# Tuning a minibinder against a phosphate ABC transporter substrate-binding protein

The surface this binder covers is a largely helical patch on a phosphate ABC transporter substrate-binding protein from Burkholderiales. Alanine, valine, threonine, tyrosine and histidine side chains lie there among several arginines. The binder has 94 residues and meets the patch with its second and third helices.

Target sequence, which may be one domain of the protein: MRTLLGFIFGVLLCGSAWAGDDIVVIAHPGITRLDLPTLQRLYTGRAVEVGGAPAEVVNAPPGTPSRQRFLSQVVQLDDGRYVAYWTVRRHVGRGVPPRELKTAAEIIAFVQATPGAIGYIPASELKPGLNVVLRP

Starting binder sequence: SEEERRDRRLKRQLRAVRRDFERGYEGQHRLLVRYADTDPEGAELLRMLNAMVDFIQGEAASSGQDLADDLEELKELYRDFKRRYKALEREVLQ

All structures here are computed, and every effect on binding is a model's judgment of the interface, not a measurement. Each design adds one mutation to the baseline, meaning the best binder so far.

## 1. Glu59Asp

Here's the deal with the Glu59Asp variant: it is predicted to bind about as well as the starting baseline. Glu59, on helix 2, has no consistent contact with the target, while the shorter aspartate rests against target Arg81. The new contact brings no clear benefit, so Glu59 stays.

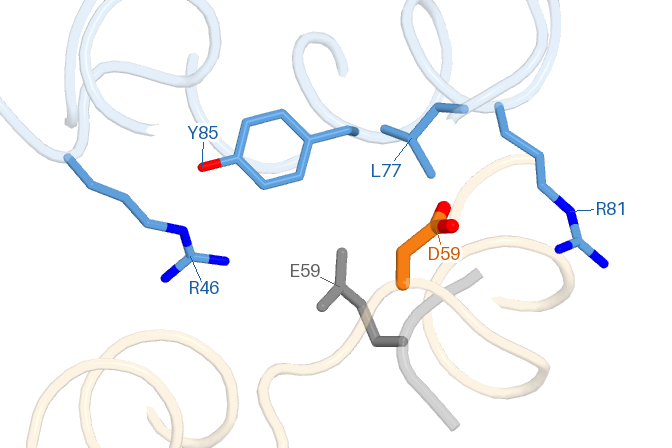
Glu59Asp, with the old side chain in gray, the new one in orange, and target Arg46, Leu77, Arg81 and Tyr85 in blue. Dashes in these pictures mark polar contacts in a single prediction; the text follows the consensus of the predictions, so the two can differ.

## 2. Leu74Phe

Leu74Phe renders the binder neither more nor less potent in predicted binding. Leucine at this helix 3 position only grazes target Val88, and phenylalanine does the same. The larger ring finds nothing more to cover, and the baseline keeps leucine.

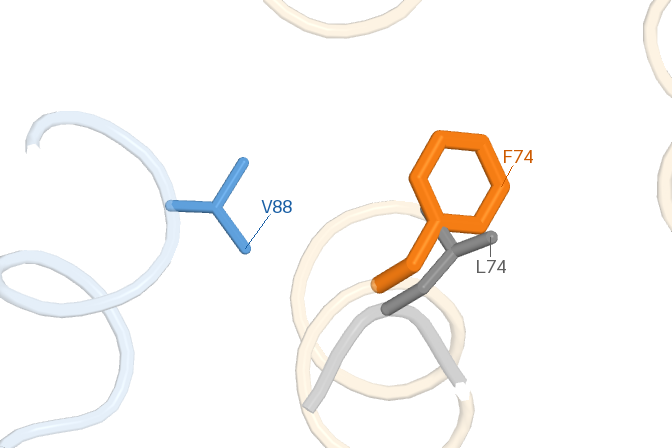
Leu74Phe beside target Val88.

## 3. Ala51Gln

Ala51Gln likely disfavors complex formation, and the predicted loss is large. Ala51, on helix 2, sets its methyl group against target Thr87. With glutamine, the binder can no longer be placed reliably on the target. A plausible reading is that the backbones come too close here to admit a long polar side chain. Alanine stays.

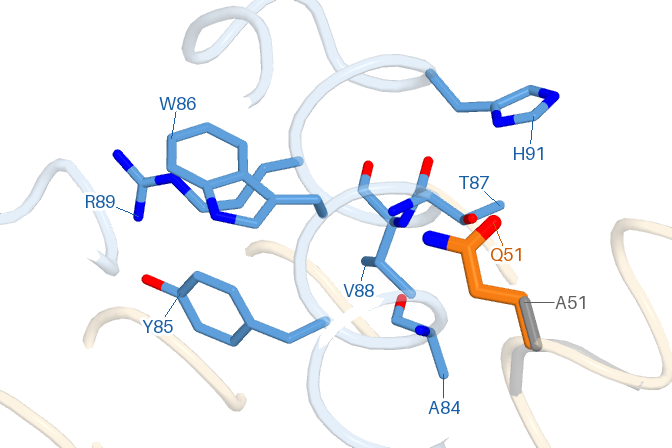
Ala51Gln laid onto the baseline's pose, with target Ala84, Tyr85, Thr87, Val88 and His91 among the residues drawn.

## 4. Glu76Met

The Glu76Met substitution is neutral with respect to modelled affinity. Glu76, on helix 3, lies against target Val92 and forms a salt bridge with target Arg94. Methionine keeps the valine contact but gives up the charge pair. Either that pair is worth little or a more hydrophobic contact makes up for it. The mutation is not kept.

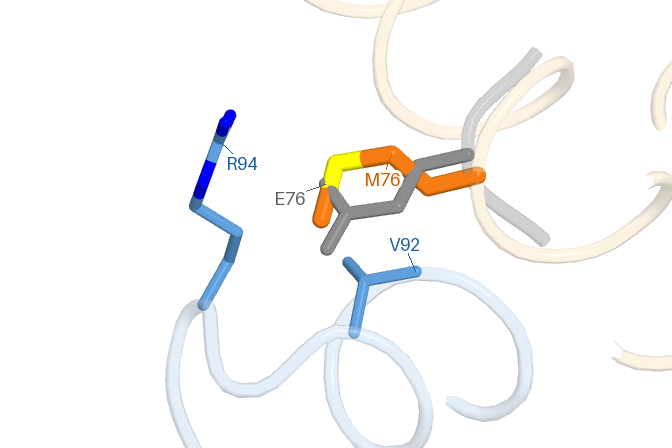
Glu76Met with target Val92 and Arg94.

## 5. Asp54Leu

Within the binder, the Asp54Leu change increases predicted affinity for the target. Asp54, on helix 2, touches target Ala84, whose methyl group offers nothing to a negative charge. Leucine keeps that contact and extends to target Gly80. Glycine and alanine leave a shallow spot on a helix, which a nonpolar side chain probably covers more comfortably than a carboxylate that prefers water. Leu54 joins the baseline.

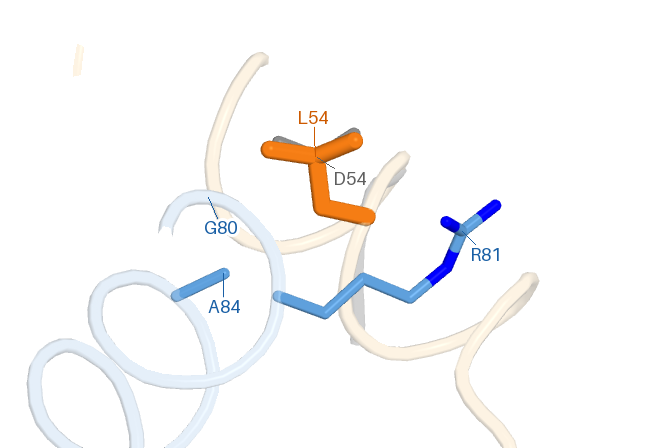
Asp54Leu with target Gly80, Arg81 and Ala84.

## 6. Glu73Asp

Given Glu73Asp, the model expects greatly improved binding. Glu73, on helix 3, lies against target Arg89, Val92 and Arg94 and forms salt bridges with those arginines. Aspartate, one methylene shorter, lets go of Arg89 while keeping the Val92 and Arg94 contacts, including the salt bridge to Arg94.

The contacts alone do not explain the gain. Perhaps the shorter side chain fits the gap with less strain, or sacrifices less freedom on binding. Asp73 is carried forward.

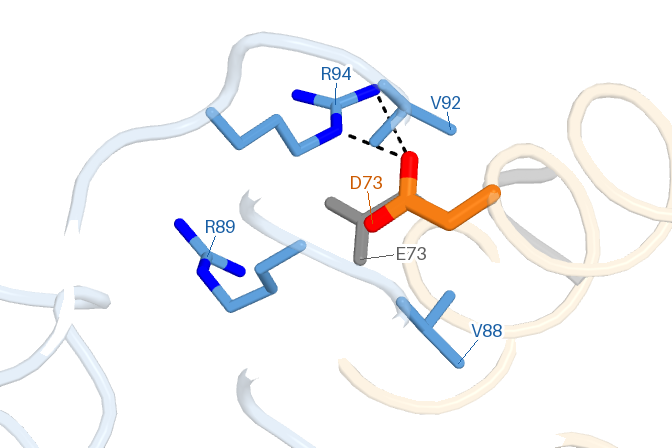
Glu73Asp with target Val88, Arg89, Val92 and Arg94.

## 7. Phe55Lys

The Phe55Lys variant is predicted to bind far worse than the baseline. The ring of Phe55, on helix 2, nestles against target Tyr85 and Val88, whereas lysine reaches only Val88. Losing the aromatic contact while bringing a positive charge to a largely nonpolar spot may account for the drop in this baseline. Phenylalanine stays.

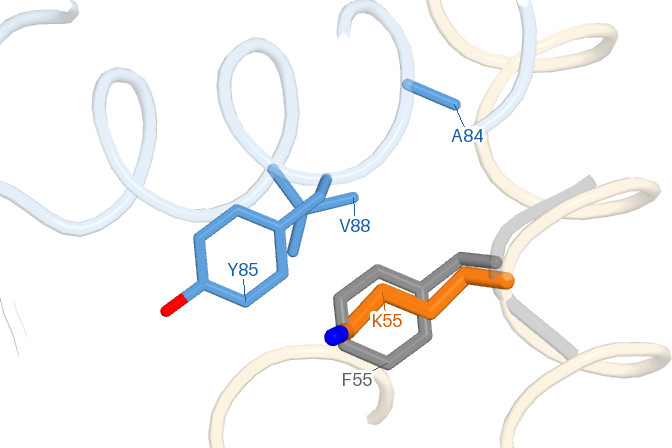
Phe55Lys with target Ala84, Tyr85 and Val88.

## 8. Asp66Gln

Asp66Gln renders the binder far less potent in computed binding. Asp66, on helix 3, forms salt bridges with target Arg41 and Arg46 and also leans on Arg46. Glutamine still touches Arg46, but its neutral amide cannot pair charges with either arginine. This suggests that the charge matters more than simply filling the space, and Asp66 remains.

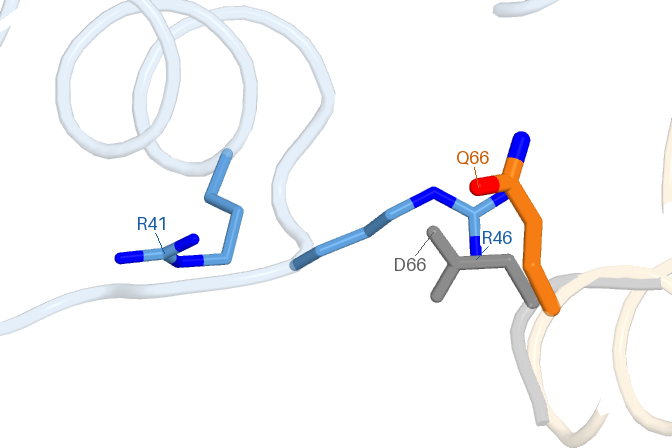
Asp66Gln with target Arg41 and Arg46.

## 9. Asp69Asn

According to the model, Asp69Asn likely disfavors complex formation. Asp69, on helix 3, only brushes target Arg46, and asparagine makes no lasting contact at all. Because these side chains are so alike in shape, the loss points to charge: an acid can attract nearby arginines without forming a direct salt bridge. The baseline keeps Asp69.

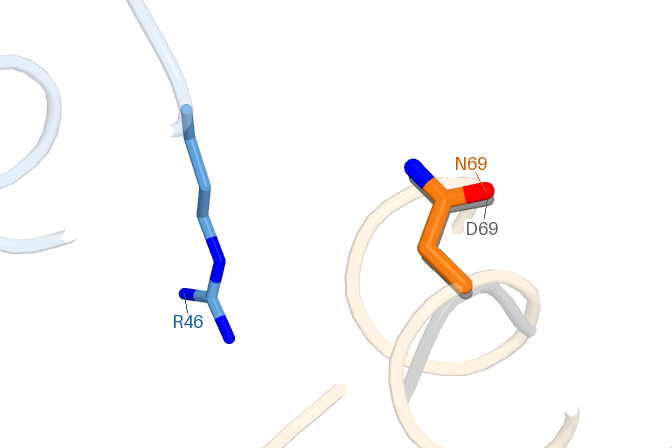
Asp69Asn with target Arg46.

## 10. Ala51Leu

The Ala51Leu substitution sharply reduces predicted affinity. In the current baseline, Ala51 fits against target Ala84 and Thr87, while the leucine variant yields no trustworthy arrangement of the complex. Polar glutamine and nonpolar leucine have now fared alike, so size is the likelier obstacle. Alanine is retained.

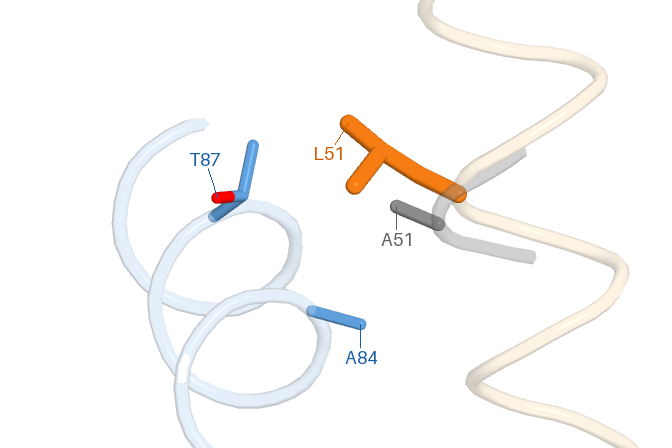
Ala51Leu with target Ala84 and Thr87.

## 11. Gly58Ile

The binder's Gly58Ile change increases its modelled affinity. Gly58, on helix 2, has no side chain and no stable contact with the target. Isoleucine reaches across to the target's Leu77 and Arg81. It probably fills open space beside the leucine and the hydrocarbon stem of the arginine, and replacing a flexible glycine may also steady the helix. Ile58 enters the baseline.

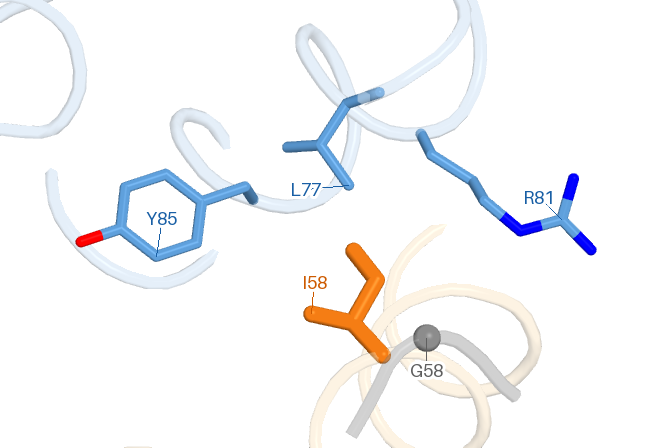
Gly58Ile with target Leu77, Arg81 and Tyr85.

## 12. Leu77Phe

Given Leu77Phe, the model expects improved binding. The binder's own Leu77, on helix 3, sits against target Val88 and His91. Phenylalanine preserves those contacts and adds target Thr87, so its broad ring seems to cover this surface more fully. The same exchange makes no clear difference at position 74, which suggests that extra bulk pays only where there is surface within reach. Phe77 is carried forward.

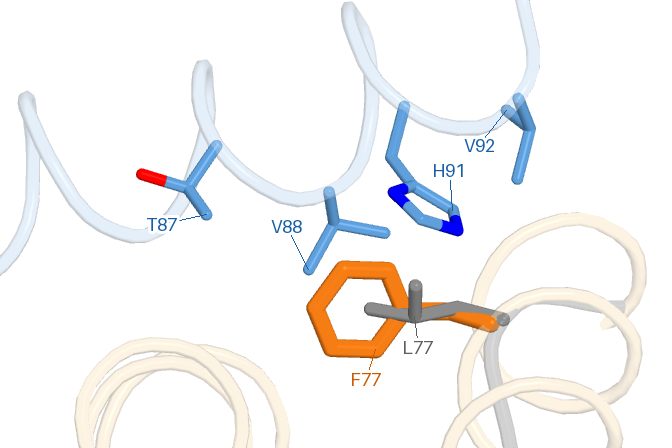
Binder Leu77Phe with target Thr87, Val88, His91 and Val92.

## 13. Glu76Ile

As for the Glu76Ile variant, it is predicted to bind about the same as the baseline. By now Glu76 contacts only target Val92, and isoleucine does likewise. Glutamate, methionine and isoleucine all serve about equally, so this position appears undemanding about its chemistry. Glu76 stays.

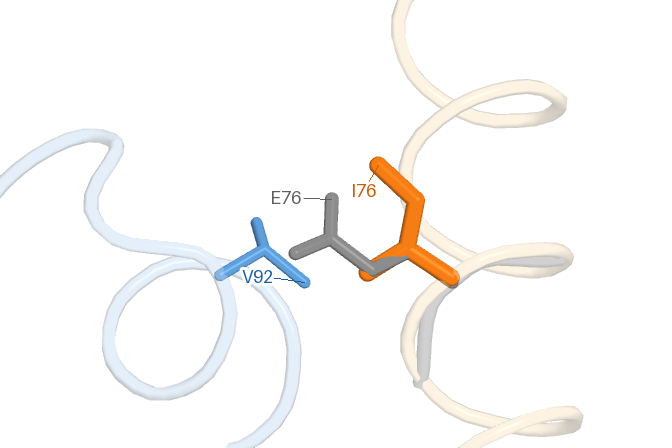
Glu76Ile with target Val92.

## 14. Arg47Asn

Arg47Asn is expected to render the binder neither more nor less potent. Arg47, on helix 2, has no regular partner on the target, and asparagine just skims target Thr87. Neither seems engaged enough to matter, and the baseline is unchanged.

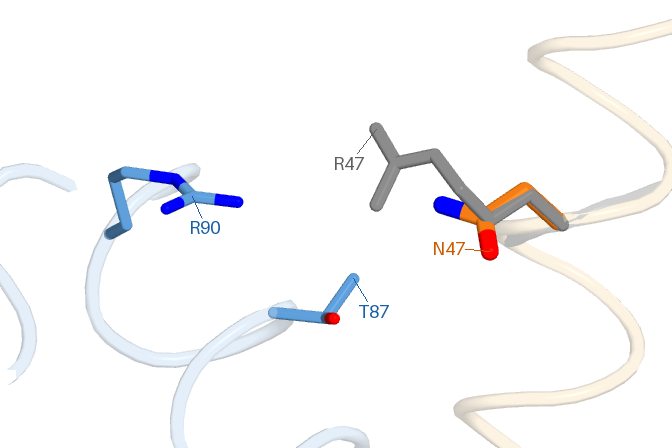
Arg47Asn with target Thr87 and Arg90.

## 15. Phe55Lys on the current baseline

In this prediction, Phe55Lys likely leaves complex formation about as it is. Lysine now touches both target Tyr85 and Val88, as phenylalanine does, although a salt bridge between binder Glu72 and target Arg94 is lost elsewhere.

The same mutation is very costly in design 7, before Ile58 and Phe77 are present. Together they may hold the interface well enough for lysine's hydrocarbon stem to stand in for the ring, but their separate roles are untested. A mutation's effect can depend on the sequence around it. With nothing gained, Phe55 stays.

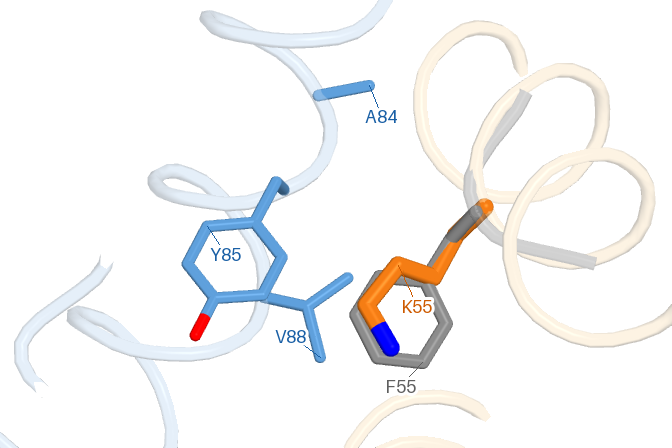
Phe55Lys with target Ala84, Tyr85 and Val88.

## 16. Leu54Val

The Leu54Val substitution reduces computed affinity for the target. Leu54 now spans target Gly80, Arg81 and Ala84, and the shorter valine falls short of Gly80. Aspartate also misses that glycine, so reach appears to matter here along with nonpolar character. Valine's lower preference for helices may add to the cost. Leucine remains.

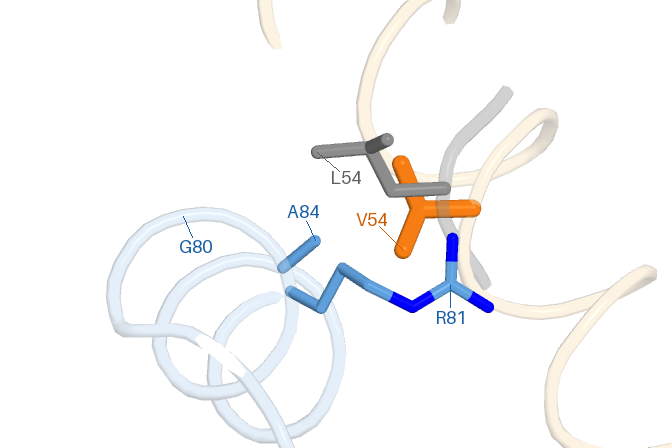
Leu54Val with target Gly80, Arg81 and Ala84.

## 17. Asp69Trp

Within the binder, the Asp69Trp change greatly decreases predicted affinity. Asp69 makes only glancing contact with target Arg94 in this baseline, and tryptophan makes equally slight contact with target Arg46. Nearby charge pairs shift: binder Asp73 gains a salt bridge to target Arg89, while binder Glu72 loses its bridge to target Arg94.

The direct contacts are too faint to explain so large a drop. Like asparagine, tryptophan removes a negative charge near the target's arginines, and its bulk may also disturb its neighbors. Asp69 stays.

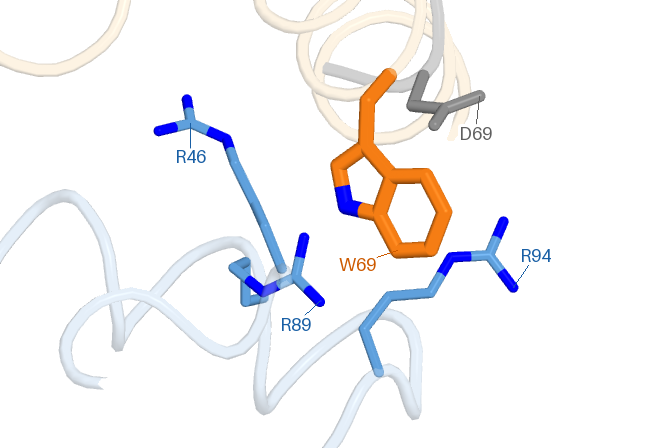
Asp69Trp with target Arg46, Arg89 and Arg94.

## What this target wants from a binder

The best binder is design 12, which combines Asp54Leu, Gly58Ile, Glu73Asp and Leu77Phe. It is predicted to bind far better than the starting sequence, and its interface is modelled with confidence.

Final binder sequence: SEEERRDRRLKRQLRAVRRDFERGYEGQHRLLVRYADTDPEGAELLRMLNAMVLFIQIEAASSGQDLADDLEDLKEFYRDFKRRYKALEREVLQ

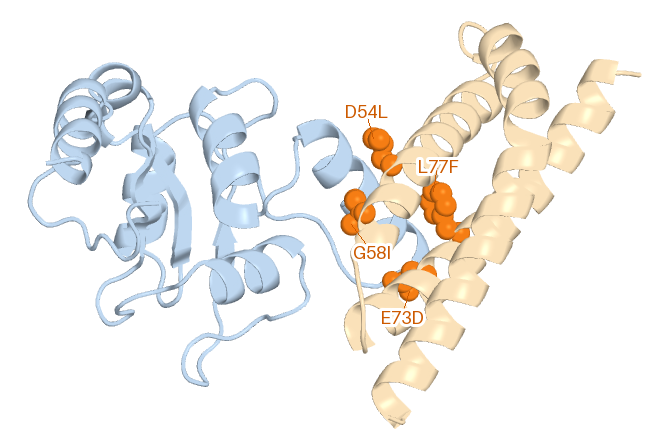
The whole final complex, with the target in pale blue, the binder in pale orange, and side chains that differ from the start as orange spheres.

The predictions favor a nonpolar face whose side chains are sized to the target's helical surface. On binder helix 2, that means a small alanine at 51 against target Ala84 and Thr87, a leucine at 54 long enough to reach target Gly80, and an isoleucine at 58 against target Leu77, Arg81 and Tyr85. Phenylalanine is the safer choice at 55, over target Tyr85 and Val88, although the final sequence tolerates lysine. On helix 3, a phenylalanine at 77 covers target Thr87, Val88 and His91.

Beside that face, the predictions favor acids on helix 3 opposite the target's arginines. Binder Asp66 pairs with target Arg41 and Arg46, aspartate is preferred to glutamate at 73 beside target Arg94, and Asp69 matters despite little direct contact. The final model also has binder Asp70 and Glu72 pairing with target Arg46 and Arg94, respectively, binder Met48 and Asp80 meeting target His91, and binder Gln57 hydrogen bonding to target Arg81, but no mutation tests their worth.

The changes to avoid, by these predictions, are enlarging Ala51, shortening Leu54, and replacing Asp66 or Asp69 with uncharged residues. The mutations tried at binder positions 47, 59, 74 and 76 make little difference to expected binding.